The target was a hydrophobic surface binding protein A-domain-containing protein from Mycosphaerellaceae. Its site was a long, mostly helical surface rich in nonpolar side chains, with a loop at one end.

Target sequence: MRGLTLLLLAPFALASPIQKRATAQDVNNDITGIDRAVRKLTAAVSAYQGGIQESEPVFAAALGIHAINRKGYADANAAPSFTSAESKAIVDNVNDSVGVSIPEGVKVIEAKKPLFDDADLTSVVKATIDLLKTDHETFLL

Starting minibinder, 68 residues: MSFLSKLSSSSGSFFSFLLTILVVVFYNLVQIAKRPDESSKEIDKKIKEAEKRFKKLEKKFEKLMKEA

Folding the sequences together gives this model.
């Protein structure tokens, strides 16, 4: 009767590796999160009136978009095949969220170009682009 | 790979940085939507809509970067 007690205790305690697979819902939530971050960037750009220090909220929002995009890419790679219903939900979300908010963000950024150019953020931007370039090469977009 | 090349050749301006982030993010999301999974003719139509929206954005991006 001794082996029965060992069977009940040992297998679960020893075989608990942490391994997560992303789901279609995780990917869809990431798309929604990216849309929210884009809208936050657009709001920060819309509020920006010039100045180097005053650009920090815009810069932070842009990095936030990049970070969530990396998570979305990683989750998409970790996810199994999507069902037809899951694929439909994902493409509908892309079209209805970021497909609207990103073009709107571009328009707001375009209107603020003179203020960004006057702030002379070149050195900060260059350093950040070098970091993002390394990350993008990892993603192989 | 073309968007990483465009990032490399971008000016260091804050304007270019913000535009590049948005364009790259949208490109990435369209590629996620295009995955060759259990799709149907209906879903393919929606994917083509996303691609069309990205092409429009890409043309605007190229125009804005050219007008420096």
């Amino acid at each position: 009767m001794r082996g029965l007690t060992l069977l009940l205790l040992a297998p679960f305690a020893l075989a608990s590796p942490i391994q997560k697979r992303a789901t279609a819902q995780d990917v869809n939530n990431d798309i929604t999160g990216i849309d929210r971050a884009v809208r936050k960037l657009t709001a920060a750009v819309s509020a920006y009136q010039g100045g180097i220090q005053e650009s920090e909220p815009v810069f932070a929002a842009a990095l936030g978009i990049h970070a969530i995009n990396r998570k979305g890419y990683a989750d998409a790679n970790a996810a199994p095949s999507f069902t037809s219903a899951e694929s439909k939900a994902i493409v509908d979300n892309v079209n209805d969220s970021v497909g609207v908010s990103i073009p709107e963000g571009v328009k707001v950024i375009e209107a603020k170009k003179p203020l960004f150019d006057d702030a002379d953020l070149t050195s900060v931007v260059k350093a950040t682009i070098d970091l993002l370039k390394t990350d993008h090469e990892t993603f192989l977009l | 790979m073309s968007f990483l090349s465009k990032l490399s050749s971008s000016s260091g301006s804050f304007f270019s940085f913000l535009l590049t982030i948005l364009v790259v993010v949208f490109y990435n999301l369209v590629q996620i939507a295009k995955r060759p999974d259990e799709s149907s003719k209906e879903i393919d139509k929606k994917i083509k809509e996303a691609e069309k929206r990205f092409k429009k954005l890409e043309k605007k991006f190229e125009k804005l970067m050219k007008e420096a």

All structures and effects on binding were computed rather than measured, and may be mistaken.

The binder's second helix initially laid Phe14, Phe15, Leu18 and Leu19 against a target patch including Val58, Ile109 and Phe116. Its third helix ran past target Val91, Asn95, Val106 and Glu110. Each variant mutated the running best binder and was compared with it.

The first variant was Gly12→Glu/Ser39→Glu. Gly12 had grazed target Thr122 and Val125, while Ser39 had no stable partner. The pair was expected to hurt binding. Glu12 formed a backbone hydrogen bond with target Thr122, but binder Glu38 lost one with target Ser84. The contacts did not clearly explain the decline.

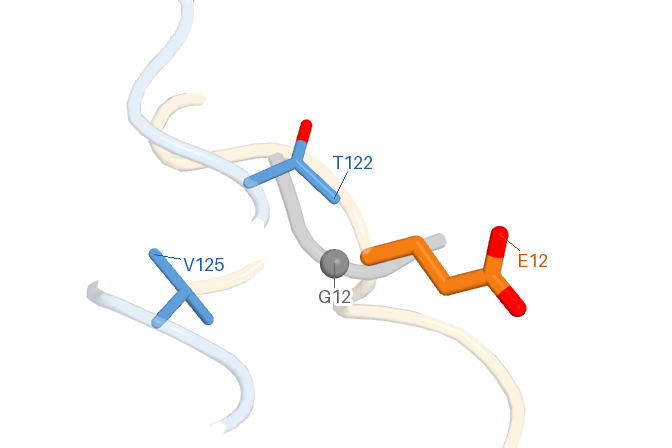
Gly12→Glu near target Thr122 and Val125, with the old residue gray, the new one orange and the target's residues blue. The close-ups each come from a single predicted structure, whose polar contacts are dashed; a bond that most other predictions lack is treated as absent in the text.

Leu29→Ser replaced a second-helix side chain that lay against target Ile34, Val94 and Val98. This mutation was expected to help and was carried forward. Serine only brushed those residues and target Ile31, while binder Leu22 gained contact with target Ile109. A smaller side chain may have let the helix settle more comfortably, despite the nonpolar surroundings.

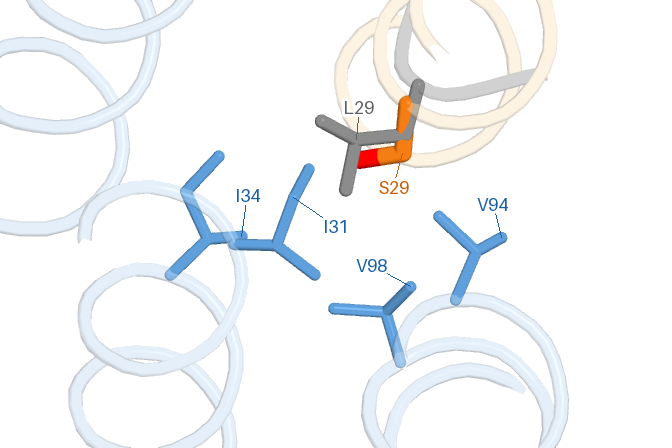
Leu29→Ser among target Ile31, Ile34, Val94 and Val98.

Gly12→Ile/Leu64→Arg changed the glycine beside target Thr122 and Val125 and a third-helix leucine resting on target Glu110. The predicted harm was large. Arg64 formed a salt bridge with Glu110, but Ile12 found no lasting partner, the binder shifted, and its first helix lost packing against target Ile129 and Leu132. The displacement may have outweighed the new charge pair.

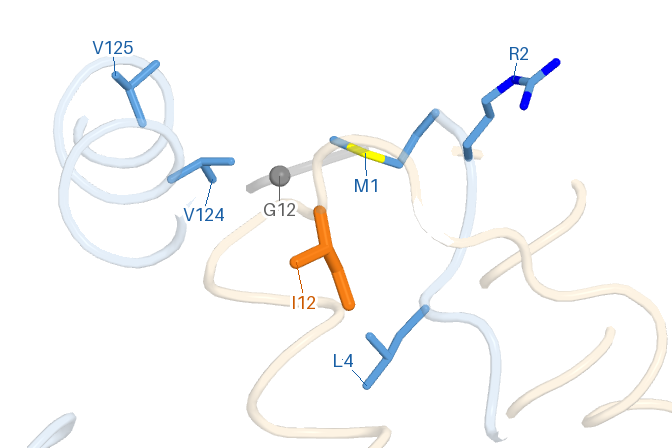
Gly12→Ile with target Met1, Arg2, Leu4, Val124 and Val125.

In Ser29→Val/Ala50→Gln, the serine had lightly touched the patch around target Val94, and the third-helix alanine had a backbone hydrogen bond to target Asn95. Together the mutations were expected to hurt badly. Val29 packed against target Val94 and Val98, and Gln50 hydrogen-bonded to target Val91 and Asn95, but binder Ala33 lost contact with Val91. Added bulk at either position may have disturbed a close fit.

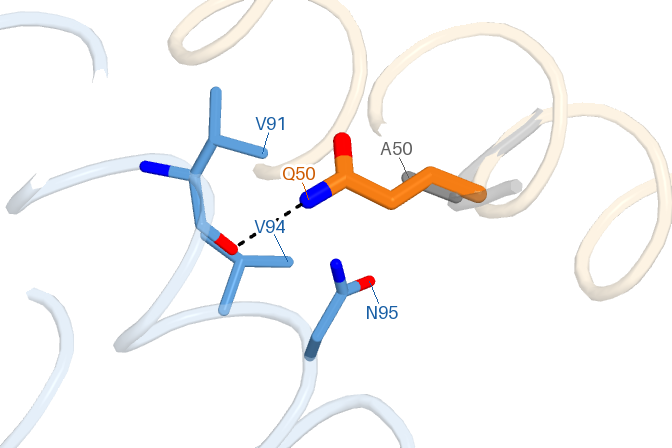
Ala50→Gln beside target Val91, Val94 and Asn95.

Phe17→Tyr added a hydroxyl to a second-helix ring that contacted target Phe59, Ala62, Val125 and Thr128. Little change in binding was expected, so phenylalanine stayed. Tyrosine exchanged target Phe59 for Leu132 and kept the other partners, suggesting that either aromatic ring suited this surface.

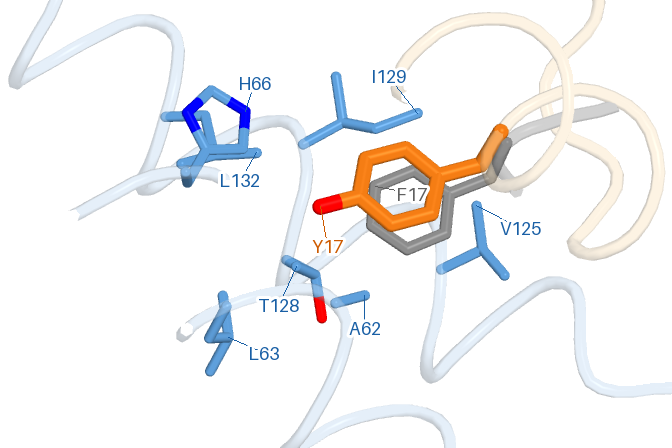
Phe17→Tyr with target Ala62, Val125, Thr128 and Leu132.

Phe14→Trp/Leu19→Phe enlarged two second-helix residues. Phe14 had sat among target Val58, Phe59, Phe116, Leu121 and Val125, and Leu19 against target Val106 and Ile109. The variant was expected to hurt considerably. Trp14 additionally reached target Ser55 and Ala119, whereas Phe19 lost Ile109 and binder Lys60 lost Val106. One or both larger side chains probably interfered with neighboring packing.

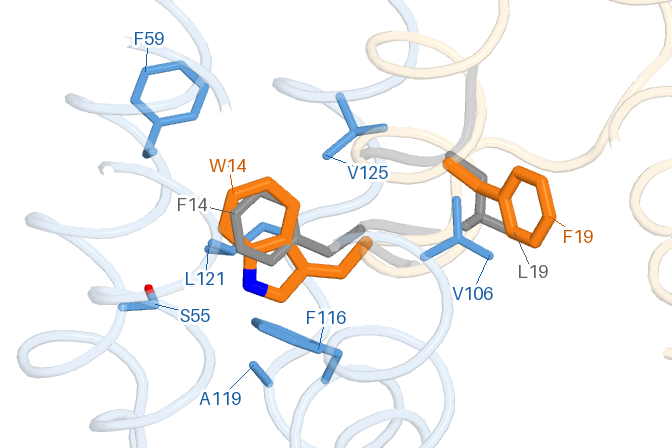
Phe14→Trp/Leu19→Phe with target Ser55, Phe59, Val106 and Phe116.

Ser2→Met/Asp37→Phe altered a first-helix serine that skimmed target Leu141 and a loop aspartate hydrogen-bonded to target Ser87 and the Phe82 backbone. Predicted binding was about the same, and neither mutation was kept. Met2 had no persistent contact. Phe37 packed against Phe82 and Ser87, perhaps compensating for the lost hydrogen bonds.

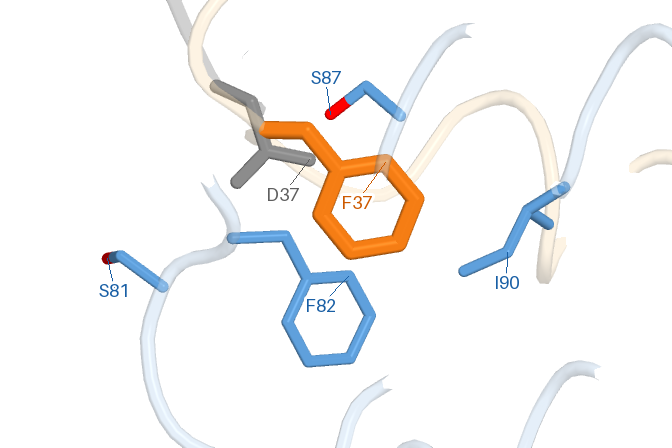
Asp37→Phe near target Ser81, Phe82, Ser87 and Ile90.

Gly12→Met/Phe14→Val/Asn28→His changed the glycine near target Thr122, the ring in the target's Phe59 and Phe116 patch, and a second-helix asparagine just touching target Asn69. The combination was expected neither to help nor to hurt and was set aside. Val14 lost target Val58, while Met12 reached target Ile129 and His28 engaged target Asn69 and Tyr73. Those gains may have offset the missing ring.

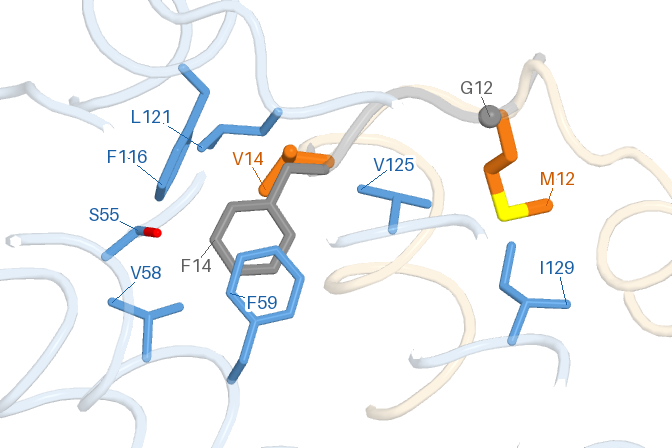
Phe14→Val/Gly12→Met with target Val58, Phe59, Phe116 and Ile129.

Phe14→Arg/Ala68→Ser replaced the same ring, seated against target Phe59 and Phe116, and the terminal alanine that grazed target Lys113. No appreciable effect was expected, and the running best stood. Arg14 kept both aromatic partners and formed a salt bridge with target Asp120, while Ser68 remained peripheral. Arginine's long hydrocarbon stem plausibly preserved some packing while its charge found a partner.

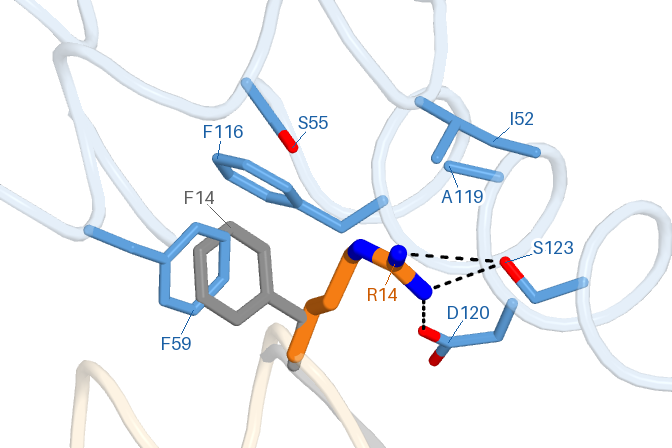
Phe14→Arg beside target Phe59, Phe116, Ala119 and Asp120.

Ala33→Lys/Ile43→Met changed a second-helix alanine against target Val91 and Val94 and a third-helix isoleucine against target Ser84 and Lys88. These were expected to hurt severely. The binder could not be placed reliably, leaving the new contacts unknown. A long, charged lysine might fit poorly against the valines, but its effect was not isolated.

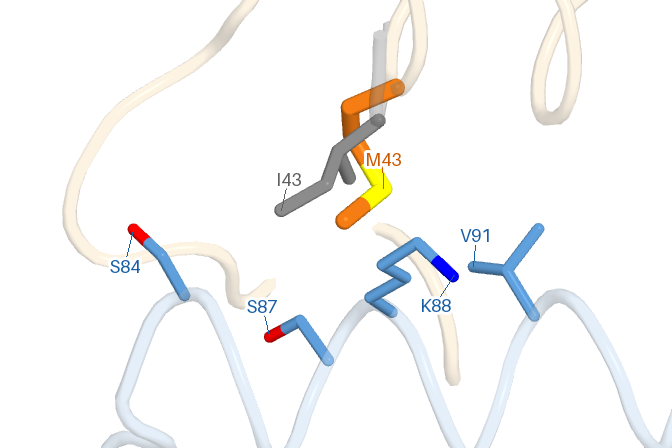
Ile43→Met with target Ser84, Ser87, Lys88 and Val91.

In Leu22→Gln/Arg53→Lys, the second-helix leucine had contacted target Val38, Leu41, Gly105, Val106 and Ile109, and the third-helix arginine had hydrogen-bonded to the target Asn95 backbone. Expected to help, this variant became the running best. Gln22 lay against target Ile102, Val106 and Ile109, while Lys53 kept the hydrogen bond and added target Gly99. The first helix also changed partners, reaching target Lys133 and His136. Repacking may have contributed, although neither mutation could be credited alone.

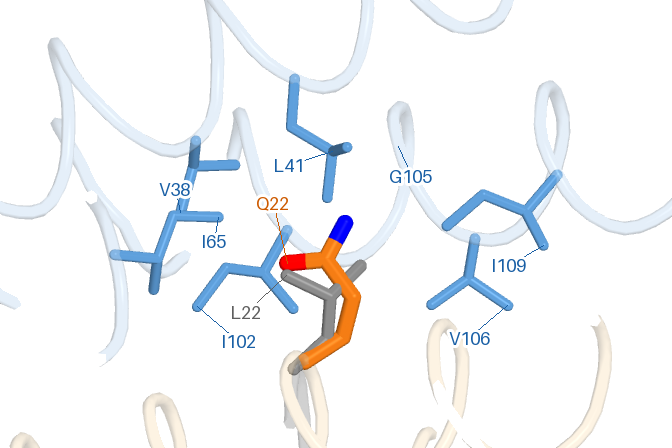
Leu22→Gln among target Val38, Leu41, Ile102, Val106 and Ile109.

Glu49→Val/Ala50→Gln/Glu67→Asp altered the third helix, where Glu49 and Ala50 met target Asn95 and Glu67 brushed target Lys113. Binding was expected to suffer greatly. Val49 and Asp67 made no sustained contacts, and Gln50 hydrogen-bonded to Asn95. Gln50 had now appeared in two strongly unfavorable variants, suggesting limited room there, though both included other mutations.

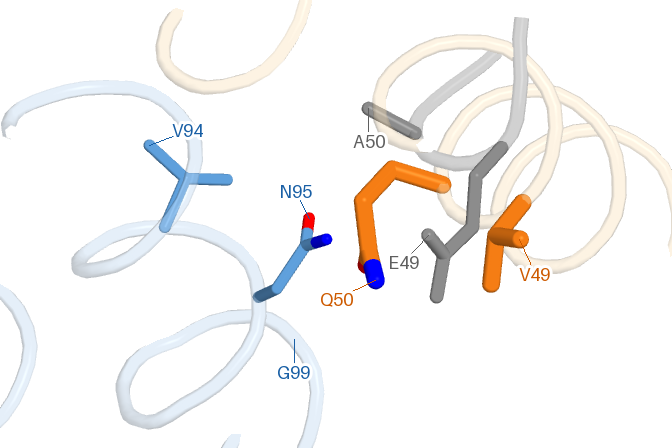
Ala50→Gln/Glu49→Val near target Val94, Asn95 and Gly99.

Ser8→Asn/Gln22→Asp replaced a first-helix serine with a backbone hydrogen bond to target Lys133 and the glutamine against target Ile102, Val106 and Ile109. The expected effect was neutral, and the pair was dropped. Asn8 disengaged, and Asp22 made only glancing contacts. Extensive packing at position 22 therefore seemed unnecessary.

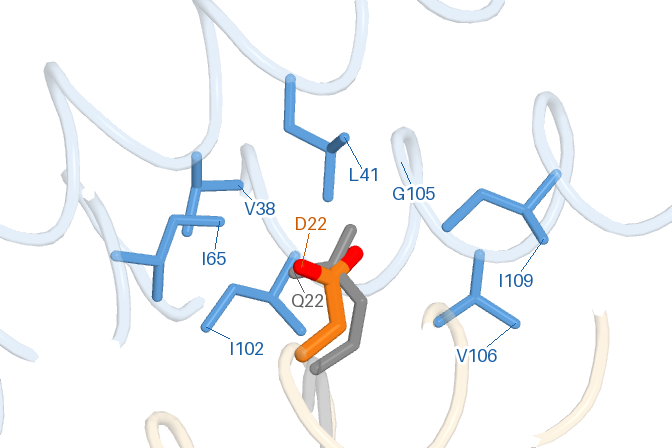
Gln22→Asp among target Leu41, Ile102, Val106 and Ile109.

Ile21→Met/Lys46→Pro changed a second-helix isoleucine touching target Ala62, Ile65 and Leu132 and a third-helix lysine salt-bridged to target Asp92 but close to target Lys88. This was expected to make little difference and was not retained. Met21 kept Ala62 and Ile65, and Pro46 still contacted target Val91 and Asn95. Relief of repulsion from Lys88 may have balanced the lost salt bridge.

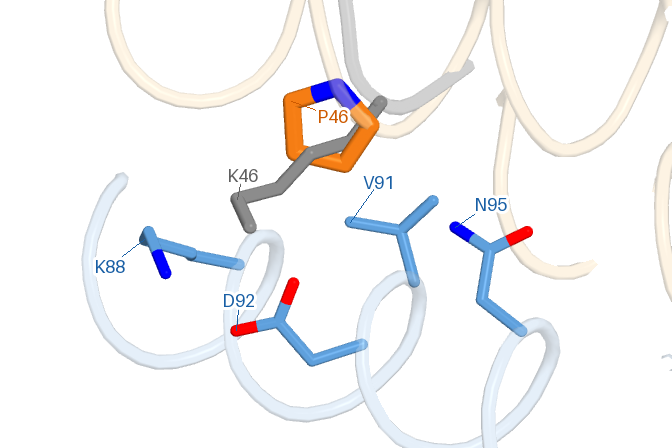
Lys46→Pro beside target Lys88, Val91, Asp92 and Asn95.

Arg35→Lys altered the end of the second helix, where arginine touched target Phe82 and hydrogen-bonded to the backbone of target Ala76 and Ala79. Predicted binding held level, so arginine remained. Lysine preserved these interactions, presumably because either positive side chain could donate hydrogen bonds to backbone carbonyls.

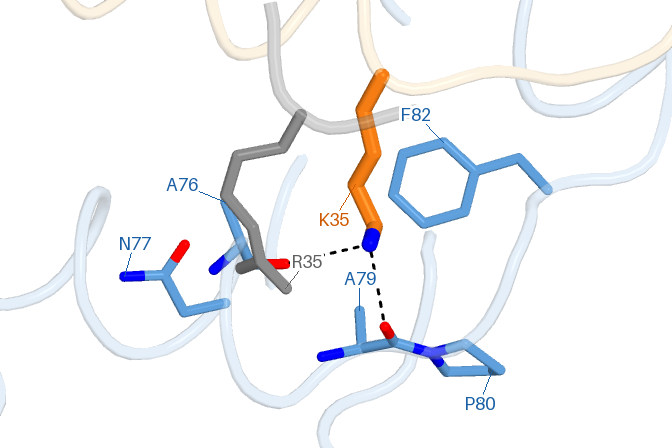
Arg35→Lys with target Ala76, Asn77, Ala79 and Phe82.

In Ser13→Leu/Val25→Ala/Glu38→Asn, second-helix Ser13 had skimmed target Val125 and Ile129, Val25 had met target Ile65 and Asn69, and loop Glu38 had contacted target Thr83 and Ser84. The set was expected to help, and all three were carried forward. Leu13 packed against Val125, Ala25 retained Asn69, and Asn38 had no regular partner. Binder Asn28 gained a hydrogen bond to the Asn69 backbone. Added nonpolar contact at position 13 or a closer approach at 25 could have contributed.

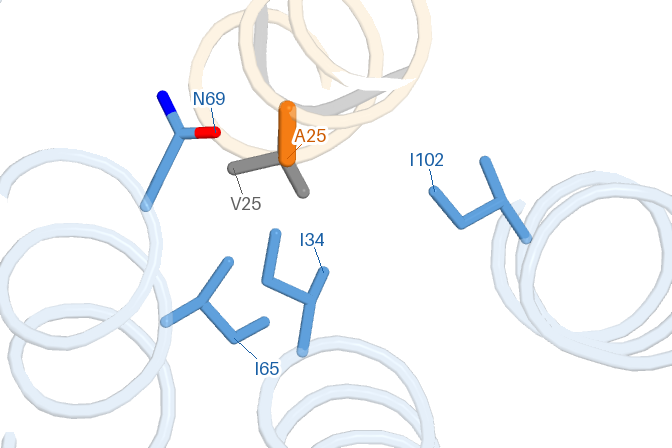
Val25→Ala among target Ile34, Ile65, Asn69 and Ile102.

Ser11→Asn/Leu57→Ser changed a second-helix serine without stable contacts and a third-helix leucine against target Val106. This pairing was expected to hurt. Asn11 remained unengaged, Ser57 only grazed target Pro103, and binder Lys60 also lost Val106. Reduced cover over that valine was the likeliest cause.

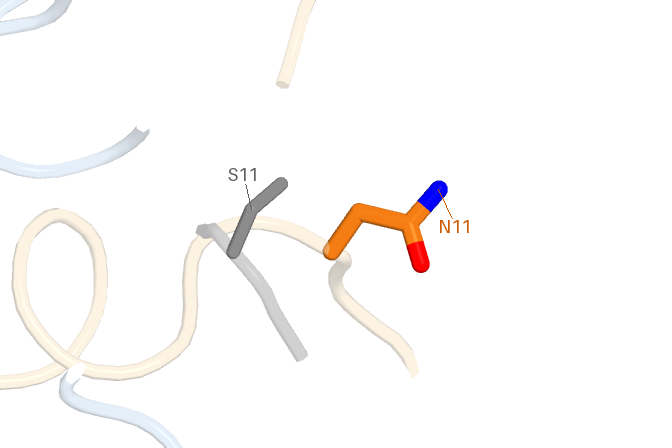
Ser11→Asn, with the old binder overlaid on the new pose and no target residue near enough to draw.

Pro36→Lys/Asp37→Arg altered the binder loop, where proline had no lasting contact and aspartate hydrogen-bonded to target Ser81 and the Phe82 backbone. The mutations were expected to help, and both were adopted. Lys36 hydrogen-bonded to the backbone of target Ala76, Asn77 and Ala79, and its own backbone paired with that of Phe82. Arg37 made only light contacts, and binder Arg35 lost its bond to Ala76. The lysine's charge probably suited the exposed carbonyls at the target helix end, and removing proline freed a backbone amide, although Lys36 was not tested alone.

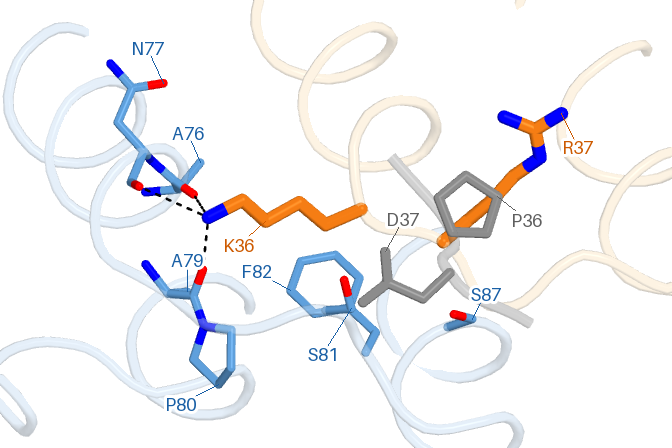
Pro36→Lys/Asp37→Arg near target Ala76, Asn77, Ala79 and Phe82, with the old binder overlaid on the new pose.

This variant was the overall best, with a confidently modelled interface and far better predicted binding than the start. It carried Ser13→Leu/Leu22→Gln/Val25→Ala/Leu29→Ser/Pro36→Lys/Asp37→Arg/Glu38→Asn/Arg53→Lys.

Final sequence: MSFLSKLSSSSGLFFSFLLTIQVVAFYNSVQIAKRKRNSSKEIDKKIKEAEKKFKKLEKKFEKLMKEA

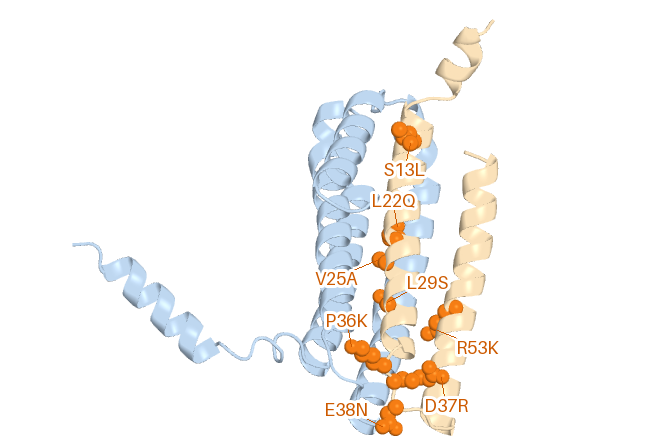
The final complex, with the target pale blue, the binder pale orange and side chains differing from the start as orange spheres.

The predictions favored a binder whose second helix presented nonpolar side chains at positions 13 to 15, 17 to 19 and 21 to the target surface around Phe59, Ile65, Ile109, Phe116 and Val125. Position 14 tolerated valine or arginine in combination with other mutations. Further along, binder Phe26 and Ile32 supplied packing, while glutamine at 22 and small residues at 25, 29 and 33 were favored. Of the gains, only that from Ser29 was isolated. Near the target loop, the preferred design offered positive hydrogen-bond donors at 35 and 36. Its third helix kept a small Ala50 beside target Asn95, Leu57 against target Val106, and Lys60 and Leu64 at target Glu110.

The predictions disfavored combinations that enlarged binder positions 14 and 19 together, put long side chains at 33 or 50, or made 57 or 64 polar, as well as glutamates at both 12 and 39. An extra hydrogen bond or salt bridge did not ensure better predicted binding, and the fit of the helices as a whole appeared to matter more.